Designing a minibinder against a STAS/SEC14 domain-containing protein

The surface covered on the target, a STAS/SEC14 domain-containing protein, was a largely hydrophobic patch of helices and adjoining loops, with several positively charged side chains. The binder was a 67-residue, three-helix miniprotein. All structures and binding effects here were computed, not measured in a lab.

Target sequence: MIEIISILNENIVGFSIDGKIEKSDIEKVTNLVEEKLKSQTKLRVYVELKKMEGISVEAFLEDLKLGLRHLKDFEKKAVVCDQNWISKFAVASNKIFTNIEVKCFPWSEKDQALEWIMSSS

Starting binder: NYAVVFFSFEFIMANVLELIKNEGLSRKEILELYYEVVKEEYDETDDPEAKEIYKMMLQMIEKLINQ

The two are predicted to dock like this:
Amino acid sequence: MIEIISILNENIVGFSIDGKIEKSDIEKVTNLVEEKLKSQTKLRVYVELKKMEGISVEAFLEDLKLGLRHLKDFEKKAVVCDQNWISKFAVASNKIFTNIEVKCFPWSEKDQALEWIMSSS
Amino acid sequence: NYAVVFFSFEFIMANVLELIKNEGLSRKEILELYYEVVKEEYDETDDPEAKEIYKMMLQMIEKLINQ
């Protein structure tokens, strides 16, 4: 399940992941992203990964489509998690996709994640 | 640029596949679905930078399918 996190900055999309991700969760995120892109040229993403119990194939493919369609529309992503492979994903993403910076923060550094995603430049 | 594509992309793919909760689909079938989505976006975009990124992704997915 994905829940939207309300963040005052108009260019930031926030959400938390807890449990299994279904296609309807991705549709909710897609609607928010596309709505914000009507007034913003670039978005930033803040994600709290509480518990990931899996993702359906349909949700995975829908999330992939969202990312590919908006490849140039994101500039920063902060992920709050303690999972080691997510940090390696961020490193790999930064090497492949030079238009977006991705950082992972442990849960103990949640405030630093928020500060970083809100920072200018 | 040696460090960028091979290790990182293949590592991401292996970890993402572990998160997919779907009975009856093999690793190869999931990779083929992934390829199909990237191919659709490759065919539809007229952004040359996006096309080059999608082309690189398609080549890497083909390698994973054929290993």

Initially, the binder's first helix lay against target Trp85, Phe89 and Ile96, and the following loop ran past target Ile55. Its other two helices covered the target from Phe60 to Lys72. Each step edited the template, meaning the best design so far.

1. The first step put alanine in place of Ser8, valine in place of Ile20 and glutamate in place of Lys21. So here's the deal: this variant was predicted to bind far better. In the loop, Glu21 kept the backbone hydrogen bond to target Ile55 and formed a salt bridge with target Lys20, where like charges had met before. Val20 added contact with target Ile55, and Ala8 in the first helix with target Ile96. Charge pairing and closer packing plausibly helped, though no edit was isolated. All three entered the template.

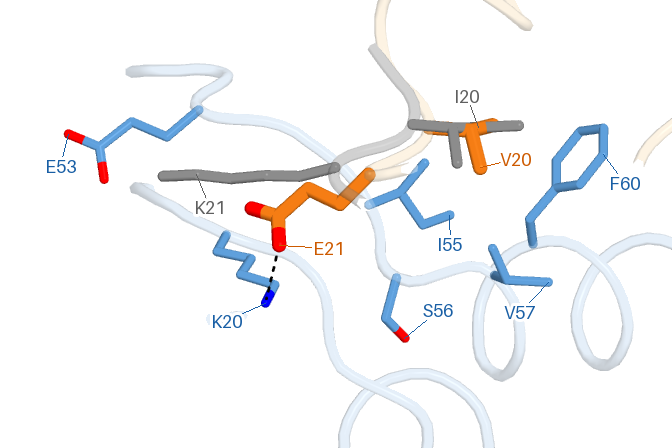
Glutamate in place of Lys21 and valine in place of Ile20, with old side chains gray, new ones orange, and target residues, including Lys20, Ile55 and Phe60, blue. These views use one predicted model apiece and draw its polar contacts as dashes; the discussion ignores those that don't recur across predictions.

2. Carrying glycine in place of Leu33 and aspartate in place of Glu41, the binder was predicted to bind far worse than the template. In the second helix, Leu33 had rested on target Leu61, while Glu41 had touched target Leu68 and paired with target Arg69. No reliable binding pose emerged, so blaming shorter side chains or a helix loosened by glycine remained guesswork.

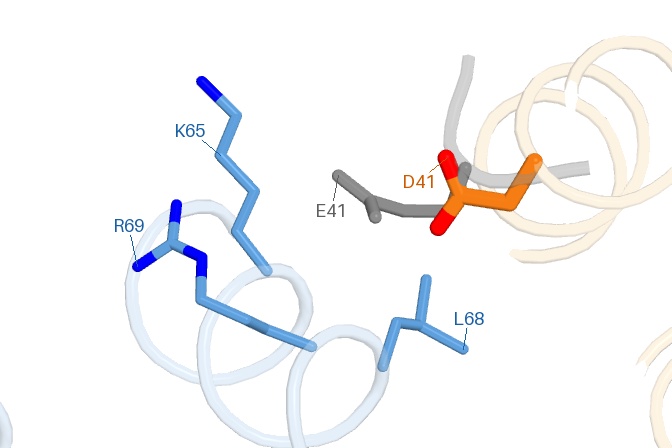
Aspartate in place of Glu41, beside target Lys65, Leu68 and Arg69.

3. Aspartate in place of Glu41, this time alone, hurt predicted binding badly. Asp41 still touched target Leu68 but lost the salt bridge to target Arg69. Aspartate has the same charge on a side chain one carbon shorter, so the likely problem was reach.

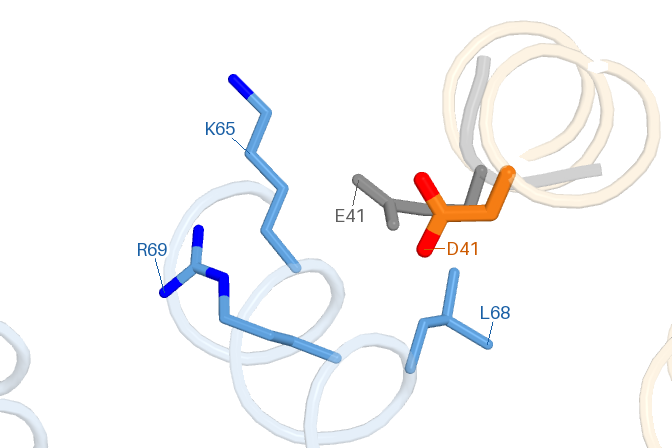
Target Lys65, Leu68 and Arg69 around aspartate in place of the binder's Glu41.

4. Next came methionine in place of Val4 and leucine in place of Phe9, both in the first helix. Honestly, the modelled mutant looked like a big setback. Val4 had grazed target Lys95, whereas Met4 found no lasting partner. Leu9 still met target Ile96, but the binder's Leu17 and Ile30 left target Phe60, and its Ile53 left target Leu71. The aromatic ring may have supported the wider packing, although either edit could have been responsible.

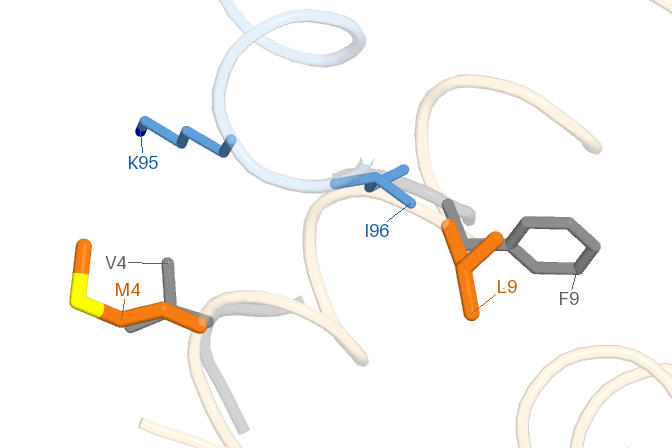
Leucine in place of Phe9 and methionine in place of Val4, with target Lys95 and Ile96.

5. This step put tyrosine in place of Val5, histidine in place of Leu25 and tryptophan in place of Ala50. Here's the deal: predicted binding was far worse. Leu25 in the loop had covered target Val57, while Val5 had brushed target Lys95 and Ile96, and Ala50 target Leu71. Bulky rings may have crowded those two small sites, but the variant could not be placed on the target with enough certainty to tell.

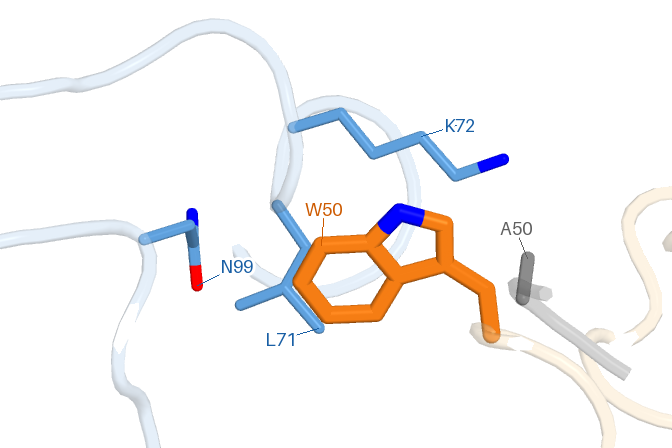
Tryptophan in place of Ala50, near target Leu71, Lys72 and Asn99.

6. With leucine in place of Asn15, the binder was expected to bind far worse than the template. This first-helix side chain switched from target Trp85 to target Phe89, and the binder's Leu17 and Ile30 lost target Phe60. A greasier residue can look attractive beside aromatic rings, but here it apparently disturbed the existing fit.

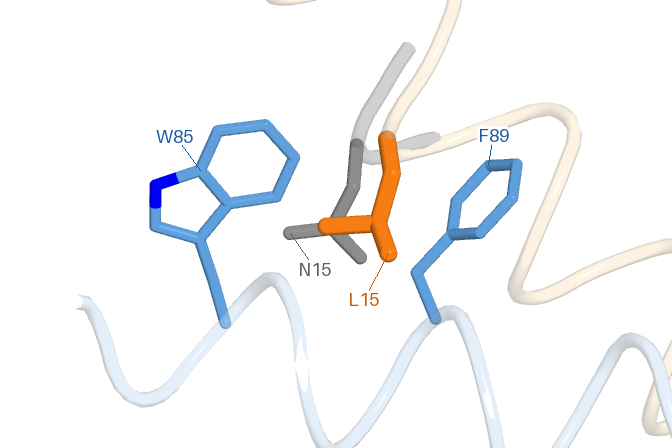
Leucine in place of Asn15, with target Trp85 and Phe89.

7. Putting leucine in place of Ile12 hurt computed binding. Leu12 kept the first helix's contacts with target Phe89, Ala92 and Ser93 and even added target Ile96, while the binder's Leu17 lost target Phe60. Isoleucine branches closer to the backbone, and that shape perhaps mattered more than touching another neighbour.

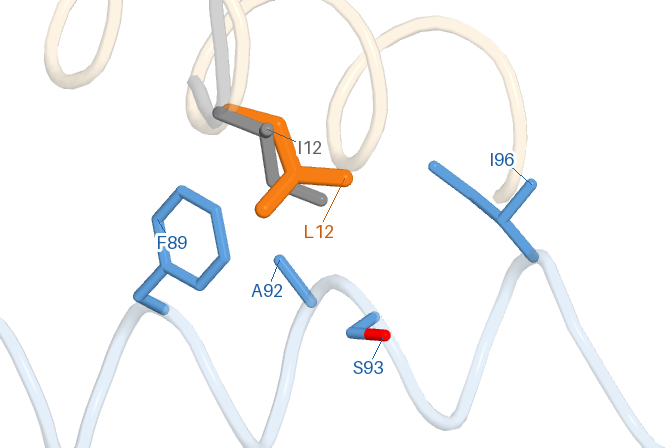
Leucine in place of Ile12, among target Phe89, Ala92, Ser93 and Ile96.

8. The next edit was asparagine in place of Ala14. Honestly, the prediction looked like an improvement, and this mutant became the template. Neither residue made lasting contact with the target from this first-helix position, so the contacts did not explain the gain.

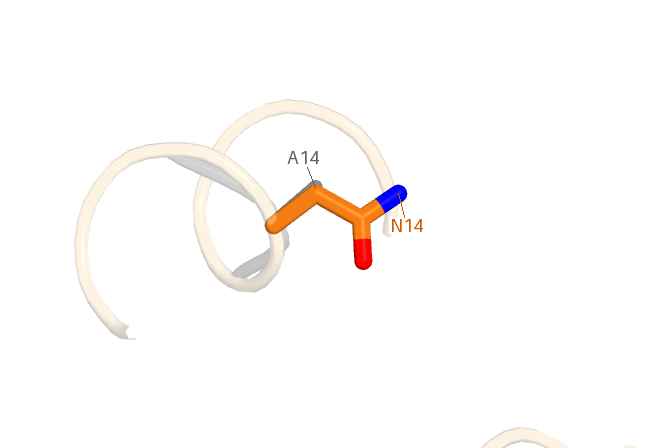
Asparagine in place of Ala14, with no target residue near enough to draw.

9. As for phenylalanine in place of Leu19, the deal was that predicted binding stayed about the same. At the end of the first helix, both residues lay against target Met52 and Trp85 and made a backbone hydrogen bond to target Ile55. The site seemed to accept a larger hydrophobic group without rewarding it, and the template kept leucine.

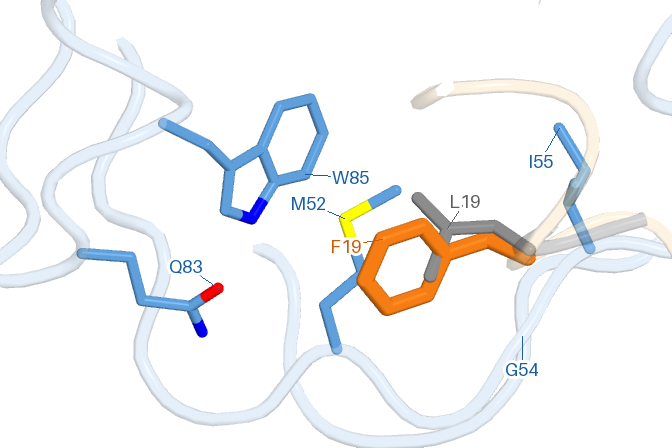
Phenylalanine in place of Leu19, near target Met52, Ile55 and Trp85.

10. Carrying valine in place of Ile53, the binder was predicted to bind much like the template. Valine still reached target Leu71 from the third helix, suggesting that isoleucine's extra carbon was dispensable. The edit was not kept.

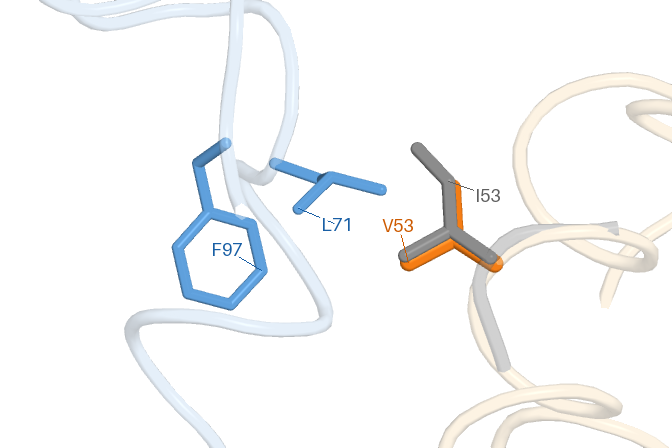
Valine in place of Ile53, beside target Leu71 and Phe97.

11. Combining glutamine in place of Phe9 with aspartate in place of Glu41 hurt modelled binding severely. Gln9 still touched target Ile96, but Asp41 again lacked the bridge to target Arg69. The binder's Ala8 and Ile12 also came off target Ala92, although new contacts appeared elsewhere. Aspartate had been very damaging alone, so glutamine's share was unclear.

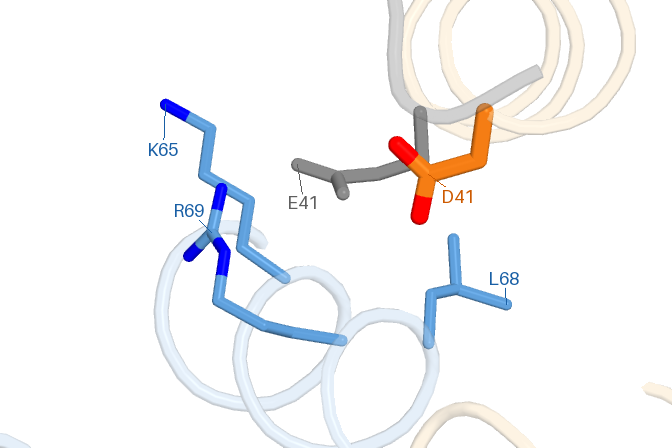
Aspartate in place of Glu41, shown with target Lys65, Leu68 and Arg69.

12. This step put leucine in place of Val5, phenylalanine in place of Glu41 and leucine in place of Tyr54. Honestly, the prediction looked like a wash, and the template stayed. Leu5 kept contact with target Ile96. Leu54 still leaned on target Leu68 but lost tyrosine's hydrogen bond to that residue's backbone. Phe41 gave up the salt bridge and lay against target Lys65, Leu68 and Arg69. Lysine and arginine have long hydrocarbon stems, so packing along them may have substituted for charge pairing.

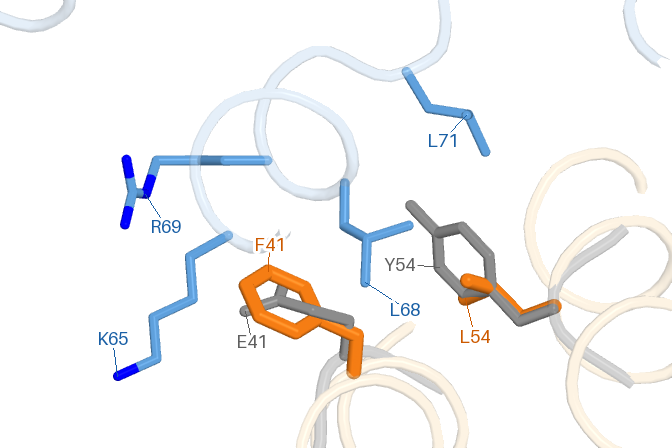
Phenylalanine in place of Glu41 and leucine in place of Tyr54, with target Lys65, Leu68, Arg69 and Leu71.

13. Then came alanine in place of Phe11, arginine in place of Ile12 and glutamate in place of Ala50. So here's the deal: the variant was expected to bind far worse. Ala11 lost the ring's contact with target Lys88, and Arg12 held target Phe89 but lost target Ala92 and Ser93. Glu50 only skimmed target Leu71 and Lys72. Pushing a charge into a mostly nonpolar site was a plausible cause, though not one tested separately.

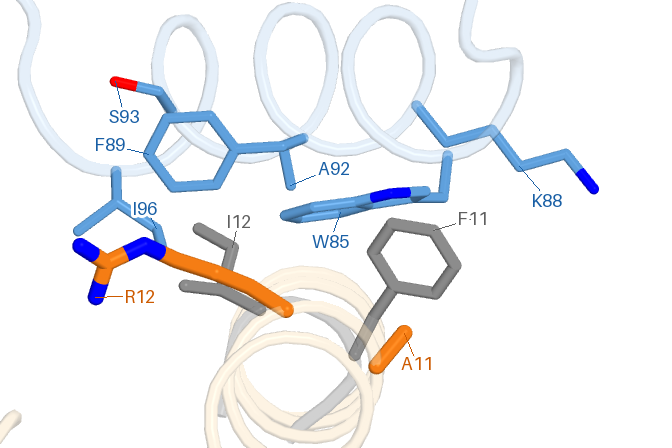
Arginine in place of Ile12 and alanine in place of Phe11, near target Lys88, Phe89, Ala92 and Ser93.

14. Carrying lysine in place of Val5 and alanine in place of Tyr34, the binder was predicted to bind better than the template, and both edits were kept. Val5 had sat against target Ile96, whereas Lys5 only brushed it and target Lys95. In the second helix, Ala34 retained target Phe60 but lost target Leu64. Removing the bulky tyrosine might have eased crowding, but the thinner contacts did not explain the gain or show which edit caused it.

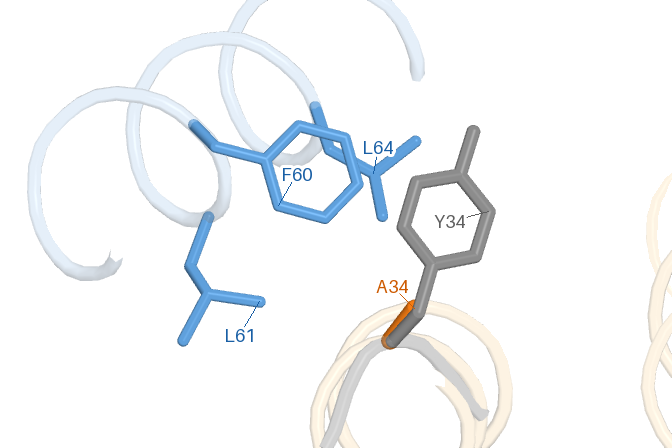
Alanine in place of Tyr34, beside target Phe60, Leu61 and Leu64.

15. Serine in place of Val16, together with proline in place of Asn22, hurt predicted binding. Val16 had touched target Phe60 and Phe89 from the first helix, and the small, polar serine held neither. In the loop, Pro22 grazed target Val57, where asparagine had had no steady partner. The binder shifted, and its Ala8 left target Ala92, Lys95 and Ile96. Lost hydrophobic packing, a stiffer loop or both could have been responsible.

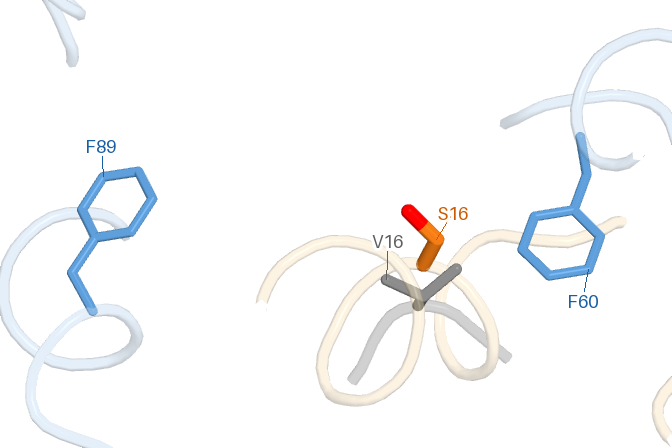
Serine in place of Val16, with target Phe60 and Phe89.

16. Serine in place of Val16 returned, now with leucine in place of Ile53. Honestly, the computed result looked about even, and neither edit was adopted. Ser16 only skimmed target Phe60 and Phe89, while Leu53 kept target Leu71 and added target Phe97. Either leucine offset a cost from serine, or serine was tolerable and proline had driven the previous loss.

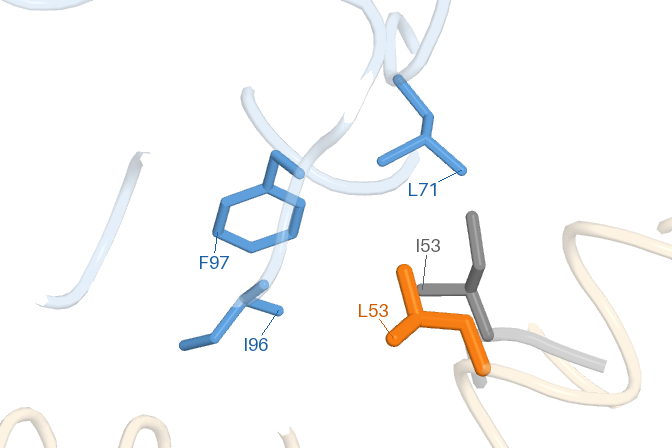
Leucine in place of Ile53, near target Leu71, Ile96 and Phe97.

The best design came from step 14 and was predicted to bind far better than the start, with a confidently modelled interface. Its new residues were Lys5, Ala8, Asn14, Val20, Glu21 and Ala34.

Final binder: NYAVKFFAFEFIMNNVLELVENEGLSRKEILELAYEVVKEEYDETDDPEAKEIYKMMLQMIEKLINQ

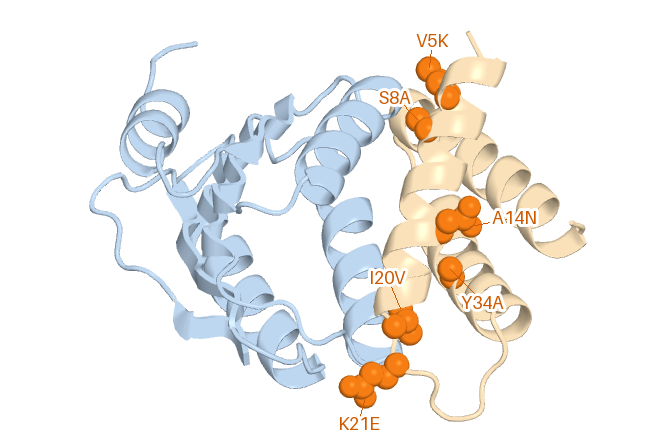
The final complex, with the target pale blue, the binder pale orange and side chains that differ from the start as orange spheres.

Overall, the predictions favored a hydrophobic binder face with well-placed acids. The binder's Ala8, Phe9 and Ile12 covered the target from Phe89 to Ile96. Its Val16, Val20, Ile30 and Ala34 gathered around target Phe60, while its Leu19 and Glu21 made backbone hydrogen bonds to target Ile55. For charge pairing, Glu21 met target Lys20, Glu41 met target Arg69, and Asp47 and Glu49 met target Lys72.

On the binder, the models preferred isoleucine at 12, asparagine at 14 and 15, and a side chain at 41 long enough to reach target Arg69. They tolerated other hydrophobic residues at 19 and 53. They disfavored aspartate at 41 and leucine at 12 or 15, each tested alone, while glycine at 33, arginine at 12, proline at 22 and replacements for Phe9 were suspect only from combinations.